Side-chain swaps in a nanobody against a plasmid stabilization protein

The target was a plasmid stabilization protein from Alphaproteobacteria.

Target sequence: MTTPLPVIITPNAADDLTASWTYLRDRNPRAADEWLAGIRDTILDLGTMPEAHPIAPESREFDLAVRRALYGKATRWRIYFAVIDGAVRVLHVRHGRRSDWQP

Starting nanobody, numbered sequentially along the chain: EVQLVESGGGVVQPGGSLRLSCAASGSTSGINSMYWYRQAAGIERELIATISRRGGTKYVDSVKGRFTISRDNSENTMYLQMNSLRAEDTGLYYCAAFYVNRNDFPVYWGQGTLVTVSS

The predicted pose of the binder on its target:
């Protein structure tokens, strides 16, 4: 069965998206807009077969099966999510070069 | 959809003050961070101040200590208090809002309000 689950962007993930777009926009406005469109599509696709995505290594820090999807060339962007109460909840969006979510 | 309308621009002497407003209307509950940008003639639009949905603020160095961004959640309005204005602050000031809902992450822009600092 492949009925897509709803996808919910948590406040923390919305903050991550906003901060990442702001950082990229300051450097290259066209690339930032392309990034936003692509990551949006990747996030919305998580509602289809969300459990096909691997458990994130970071999941050990939580009492929750946190999964990870990759986005972008060289898969530098990581989208962390979990299935909770029948919905995909996007928890964080992180870049592989940043040590934390803070820009 | 969200609409942003700036106001409060005008002509002011160096050292003077202005307060800009950005009123948001429409489906405003999805607004996350809001921004002030400015654009001087012949120059690319630059980010000058950001306010997060939780009220955290950031500024570029050229305006720190002189400009203050703030946000009134009950009125869906963002402000920019500009003090100690300089000639190089002249430009068109835009507000922007990063919006997040279940299906889309659009950025909304206002049309700008002109600030002229001249003696």
């Amino acid at each position: 069965m492949t009925t897509p689950l709803p996808v919910i962007i948590t406040p923390n993930a919305a903050d991550d998206l906003t901060a990442s777009w702001t950082y990229l926009r300051d450097r290259n406005p066209r690339a930032a807009d392309e990034w936003l469109a692509g990551i949006r599509d990747t996030i919305l696709d998580l509602g289809t077969m969300p459990e096909a995505h691997p458990i994130a290594p970071e999941s050990r820090e939580f009492d929750l099966a946190v999964r990870r999807a990759l986005y972008g060339k060289a898969t530098r962007w990581r989208i962390y999510f979990a299935v909770i109460d029948g919905a995909v909840r996007v928890l964080h969006v992180r870049h592989g070069r940043r040590s934390d979510w803070q820009p | 959809e969200v609409q942003l309308v700036e106001s409060g621009g005008g002509v002011v002497q160096p050292g003077g003050s202005l307060r800009l407003s950005c009123a948001a209307s429409g489906s405003t509950s999805g607004i996350n961070s809001m921004y002030w940008y400015r654009q001087a003639a012949g120059i690319e639009r630059e980010l000058i101040a950001t306010i997060s949905r939780r009220g955290g603020t950031k500024y570029v160095d050229s305006v720190k200590g002189r400009f203050t961004i703030s946000r009134d959640n009950s009125e869906n309005t963002m402000y920019l208090q500009m003090n100690s204005l300089r000639a190089e602050d002249t430009g068109l000031y835009y507000c922007a809002a990063f919006y997040v809902n279940r299906n889309d992450f659009p950025v909304y822009w206002g049309q700008g309000t002109l600030v002229t600092v001249s003696s």

All structures and binding effects described here were predicted, and none were measured.

The first trial made the swap V107S in the binder's CDR3, where valine rested against W21 of the target. Here was the deal with this variant: it was predicted to bind far worse, so the starting sequence remained the working design. The variant could not be placed reliably on the target. A small, polar serine was probably a poor substitute for a nonpolar group covering a tryptophan ring.

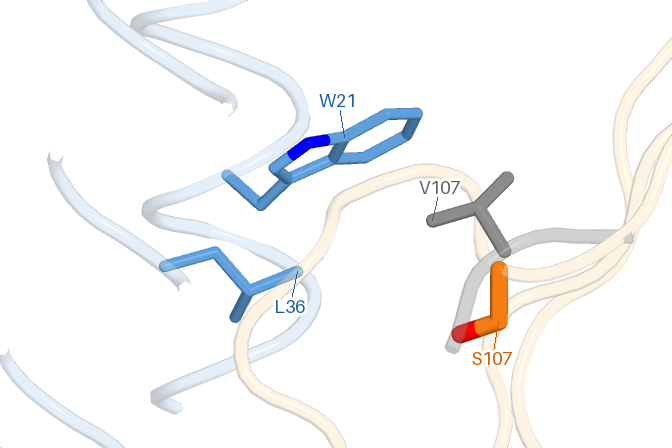
V107S laid onto the earlier design's pose, with the old side chain in gray, the new one in orange, and target residues W21 and L36 in blue. Each close-up shows one of several predicted models, with close polar atoms joined by dashes; the text goes by what most predictions agree on, which may be fewer bonds.

Trial 2, R102L, replaced a CDR3 arginine that only grazed the target's P6, V7, I8 and L44. Predicted affinity went down. No dependable binding arrangement emerged for the variant, and the arginine's faint contacts did not explain the loss.

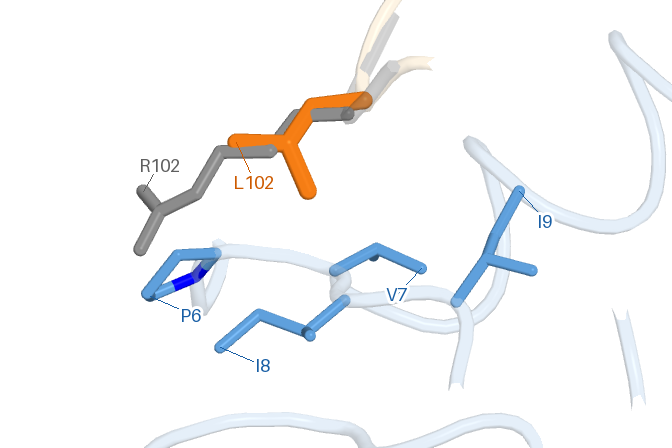
R102L beside target residues P6, V7, I8 and I9.

Trial 3 turned to CDR2 with R53N. The arginine lay against the target's P11, hydrogen-bonded to its backbone, and formed a salt bridge with target D15. Modelled with the target, the variant was seemingly a weaker binder. Its placement was uncertain, but asparagine, being shorter and neutral, presumably lacked both the reach and the attraction to D15.

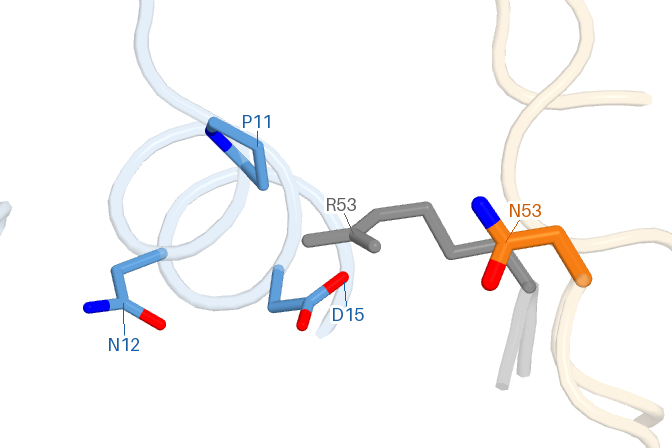
R53N with target residues P11, N12 and D15.

In trial 4, N103V changed a CDR3 asparagine that brushed the target's R40 and L44. In predicted binding, N103V versus the working design went in favor of the working design. The variant had no trustworthy pose, and such light original contacts left the cause open.

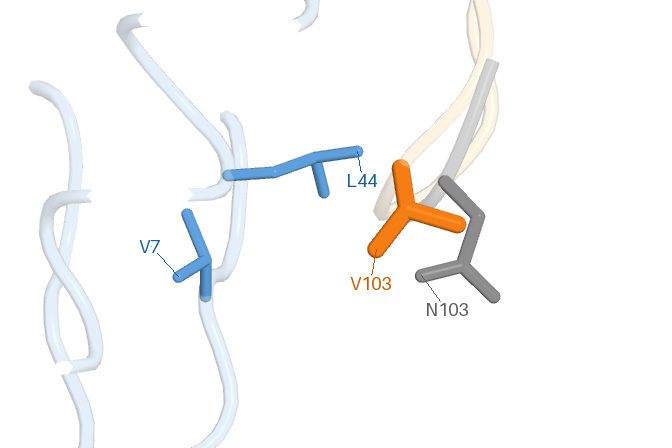
N103V near target residues V7 and L44.

Trial 5 was V100L, at a CDR3 valine nestled against the target's I9 and A14. The upshot was that the variant was expected to bind worse. Its contacts could not be assigned with confidence. Since both side chains are hydrophobic, the likely trouble was shape, with leucine reaching too far for a space that suited valine.

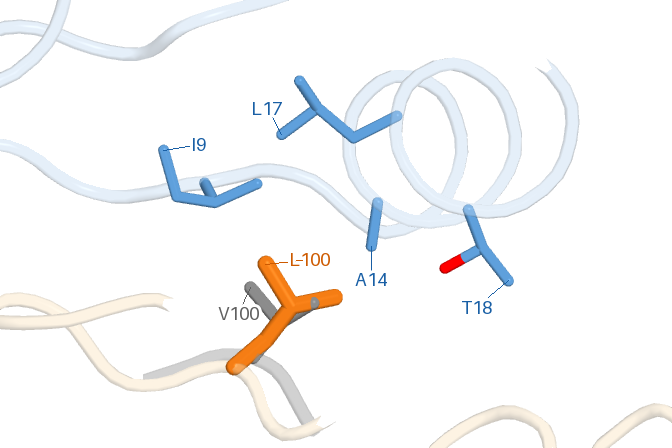
V100L among target residues I9, A14, L17 and T18.

Trial 6 made the CDR1 swap Y35T. The tyrosine lay across the target's W21 and T22 and hydrogen-bonded to T22. Computed affinity fell, and the variant found no well-defined position on the target. Threonine also carries a hydroxyl, but it was probably too short to deliver that group to the same place or to cover the helix as the ring had.

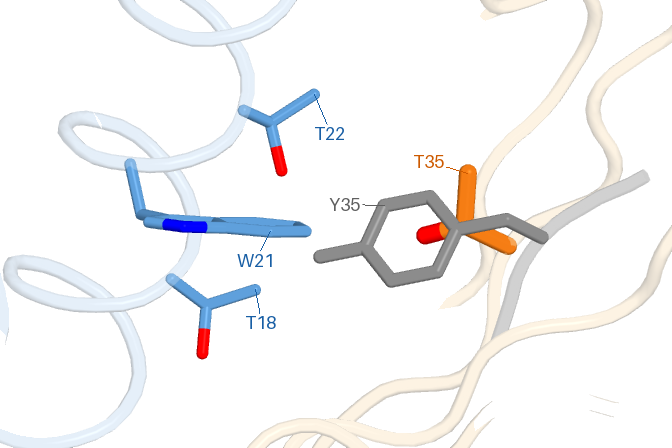
Y35T with target residues T18, W21 and T22.

Trial 7, S33A, removed the hydroxyl from a CDR1 serine in marginal contact with the target's T18. In the modelled complex the variant appeared to be a stronger binder, and it became the working design. Alanine still hardly reached T18, but contacts shifted elsewhere. Binder N32 gained a hydrogen bond to the backbone of target A14, binder R102 settled against target I8, and binder F105 reached target I39, while binder R53 stopped packing against target P11. The benefit may therefore have been indirect, arising from how the loops were seated.

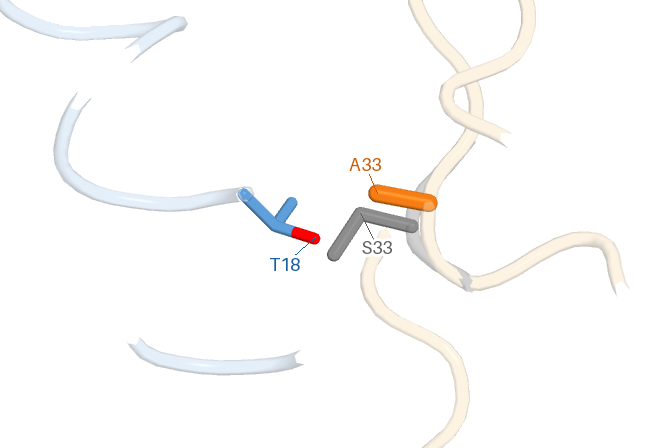
S33A next to target residue T18.

Trial 8 was F105Y in CDR3. The phenylalanine sat among the target's I9, L17, L36, I39, R40 and I43, and its backbone hydrogen-bonded to R40. Between F105Y and the working design, the predicted advantage lay heavily with the working design. No reliable complex was obtained. Tyrosine's added hydroxyl probably crowded this largely hydrophobic pocket, or was buried there without a hydrogen-bonding partner.

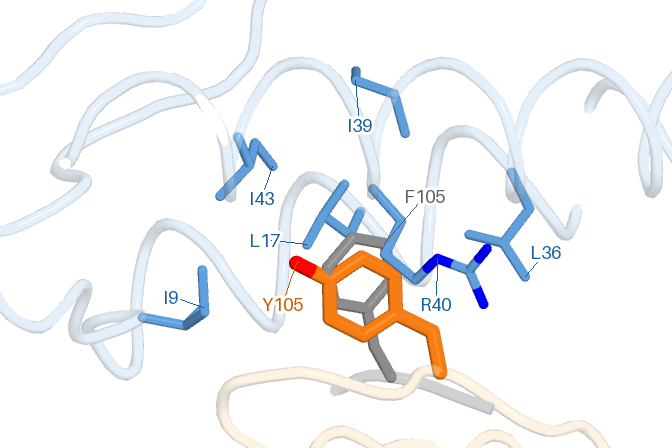
F105Y among target residues I9, L17, L36, I39, R40 and I43.

In trial 9, R54G removed a CDR2 side chain that formed a salt bridge with the target's D15. The story with this variant was poorer predicted binding. Glycine kept no consistent contact with the target. Having no side chain near D15, or a more flexible CDR2, could each have contributed.

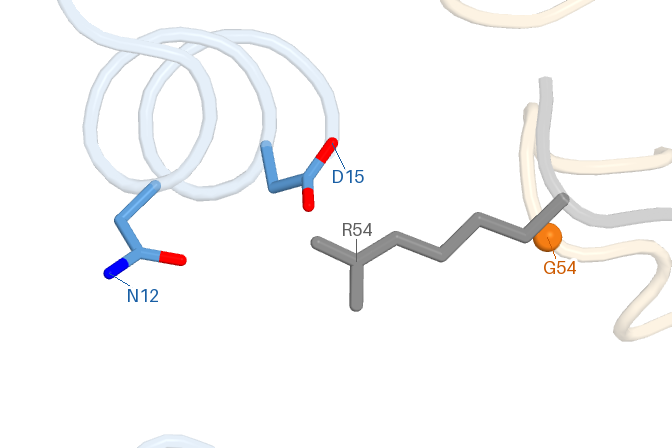
R54G with target residues N12 and D15.

Trial 10, P106G, replaced a CDR3 proline that only skimmed the target's R40. Predicted affinity went up sharply, and the swap joined S33A in the working design. Glycine made just a glancing contact with target L36, so contacts did not account for the gain. Proline restricts the backbone whereas glycine frees it, and that freedom may have let the flanking F105 and V107 of the binder sit with less strain.

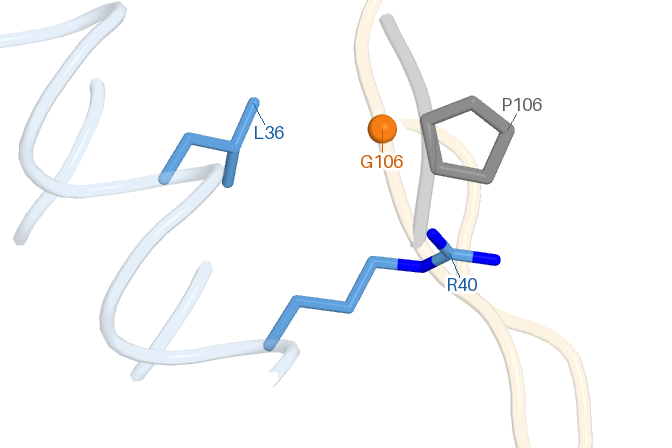
P106G near target residues L36 and R40.

Trial 11 repeated R102L in this new setting. The arginine now leaned on the target's I8, shared a backbone-to-backbone hydrogen bond with target I9, and lay near the like charge of target R89. Modelled in complex, the variant seemed no different as a binder and was not kept. Leucine preserved the packing on I8 and removed the like-charge pairing, but the I9 bond was lost, while the backbone of binder F105 gained one to target R40. These effects may have cancelled. The contrast with trial 2 suggested that a swap's cost depended on the surrounding sequence.

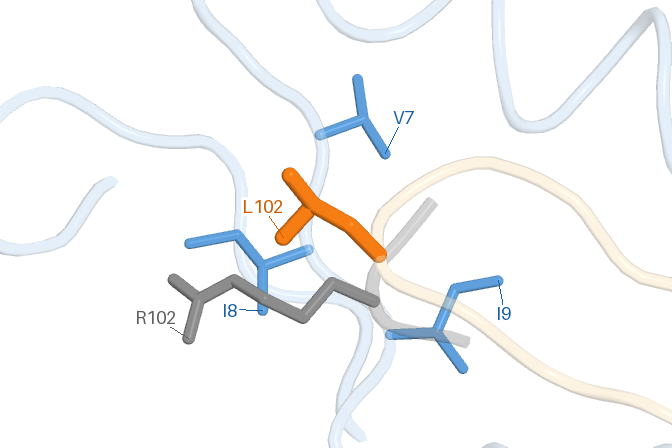
R102L beside target residues V7, I8 and I9.

Trial 12 was F98L, at a CDR3 phenylalanine that spanned the target's L17, T18, W21 and L36. Set against F98L, the working design held a large advantage in predicted binding. Leucine packed against T18 alone. Binder N32 also lost its hydrogen bond to target D15, and the binder's framework W109 came away from target W21. The broad ring apparently both filled this part of the interface and supported the contacts around it.

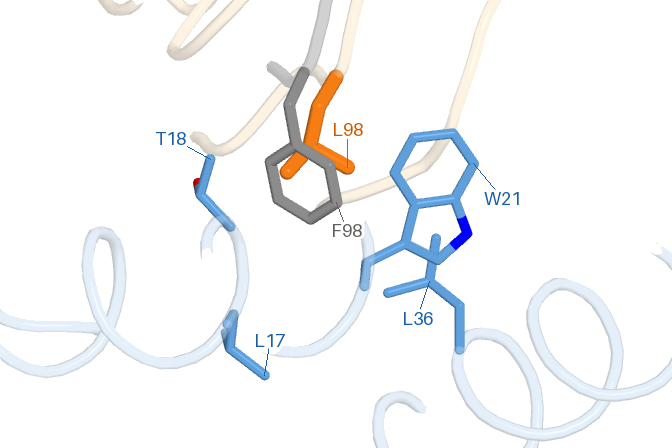
F98L with target residues L17, T18, W21 and L36.

Trial 13, V107I, enlarged the CDR3 valine that rested on the target's W21. The deal here was that the variant was predicted to bind about as well, and valine stayed. Isoleucine made the same contact. Taken with V107S, this suggested that nonpolar character mattered more than exact size at this position.

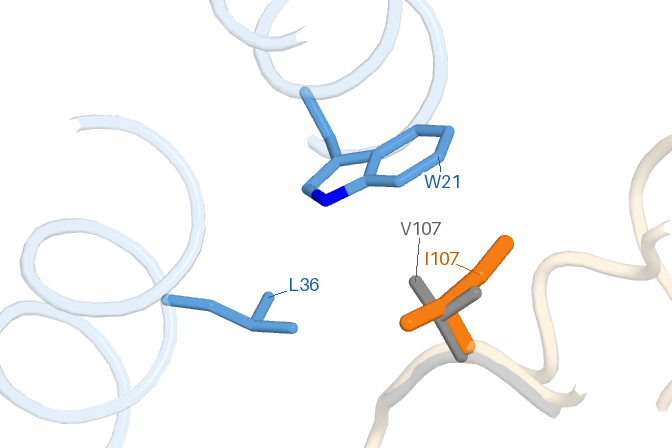
V107I near target residues W21 and L36.

Trial 14 made the swap F105P, where the ring was surrounded by the target's I9, L17, L36, I39, R40 and I43. Predicted affinity stayed about the same, and the working design kept its phenylalanine. Proline retained I9, L17, L36 and R40 but fell short of I39 and I43, while binder N103 began to pack against target V7. That new contact may have offset the shallower fit. The pocket seemed to accept a smaller nonpolar ring much more readily than tyrosine's larger, polar-tipped one, although tyrosine had been tried before P106G.

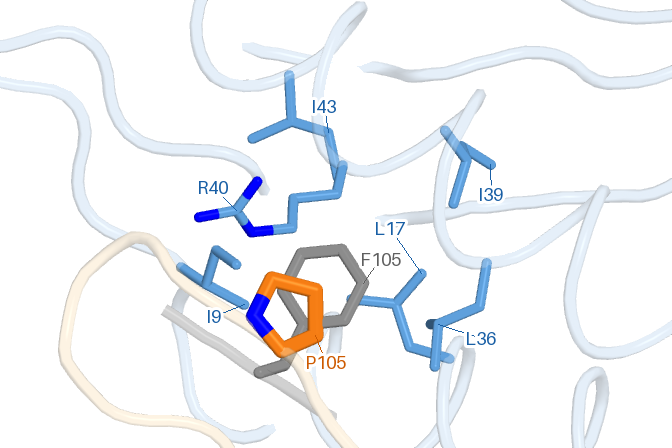
F105P among target residues I9, L17, L36, I39, R40 and I43.

In trial 15, R54Y replaced the CDR2 arginine paired with the target's D15. R54Y versus the working design was a tie in predicted binding, so arginine remained. Tyrosine lay against D15 and hydrogen-bonded to it, which plausibly made up for the missing salt bridge.

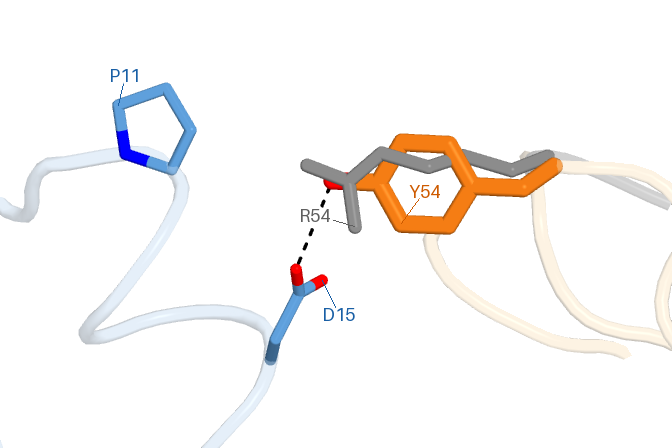
R54Y with target residues P11 and D15.

Trial 16, R54K, exchanged the same salt-bridging arginine for another positive residue. This variant came out about level in computed binding and was not carried forward. Lysine made only slight contact with target D15, so a close salt bridge appeared dispensable. Across the swaps at this position, a sizeable side chain compatible with the nearby aspartate seemed to be enough.

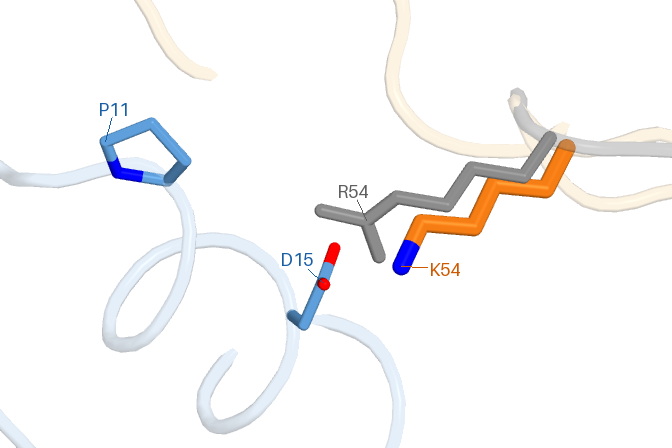
R54K with target residues P11 and D15.

Trial 17 was N103A, at the CDR3 asparagine that now lightly touched the target's V7 and L44. Predicted affinity rose, and the swap entered the working design. Alanine packed against V7 and formed a backbone-to-backbone hydrogen bond with it. A small side chain probably let the loop draw close enough to pair with this target strand. The branched valine of trial 4 may have hindered such an approach, though it was tried in an earlier version of the loop.

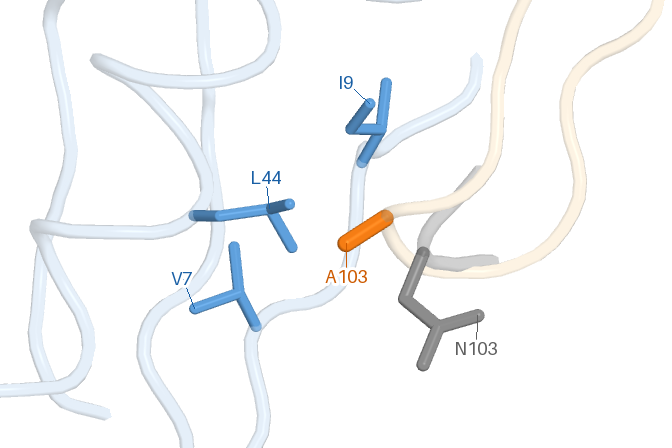
N103A beside target residues V7, I9 and L44.

Trial 18, F98I, returned to the ring that covered the target's L17, T18, W21 and L36. Modelled on the target, the variant was seemingly a weaker binder, and phenylalanine stayed. Isoleucine held on to T18 and W21 but missed L17 and L36. As with leucine, being hydrophobic was apparently insufficient without the ring's reach.

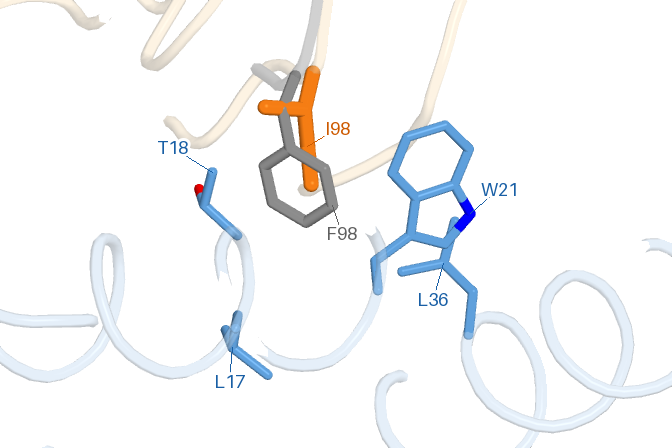
F98I with target residues L17, T18, W21 and L36.

The best design overall carried S33A, P106G and N103A. It was predicted to bind far better than the starting nanobody, and its interface was modelled with confidence.

Final sequence: EVQLVESGGGVVQPGGSLRLSCAASGSTSGINAMYWYRQAAGIERELIATISRRGGTKYVDSVKGRFTISRDNSENTMYLQMNSLRAEDTGLYYCAAFYVNRADFGVYWGQGTLVTVSS

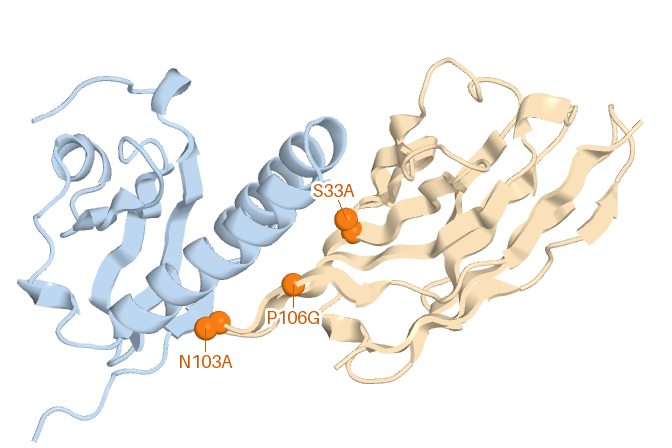
The whole final complex, with the target in pale blue, the binder in pale orange, and the side chains changed by S33A, P106G and N103A as orange spheres.

Taken together, the predictions favored a binder whose CDR3 covered the target's hydrophobic surface with well-fitted nonpolar side chains. That meant an aromatic F98 across target L17, T18, W21 and L36, a compact V100 against target I9 and A14, phenylalanine or proline at 105 in the neighboring pocket, and valine or isoleucine at 107 on target W21. Beside this patch, the backbones of binder R102 and A103 paired with the target strand at I9 and V7.

Around that core, the predictions favored binder Y35 against target W21 and T22, and polar partners for target D15: arginine at 53, and arginine, lysine or tyrosine at 54. Binder N32 hydrogen-bonded to target A14, D15 and T18, and binder D104 formed a salt bridge with target R40, though neither position was varied. Small residues were preferred at several lightly contacting binder positions, namely alanine at 33 and 103 and glycine at 106.

The swaps to avoid, by the same predictions, were those that added a hydroxyl at binder position 105 or 107, traded the ring at 98 for a branched chain, put leucine at 100 or valine at 103, or cut back the long side chains at 35, 53 and 54.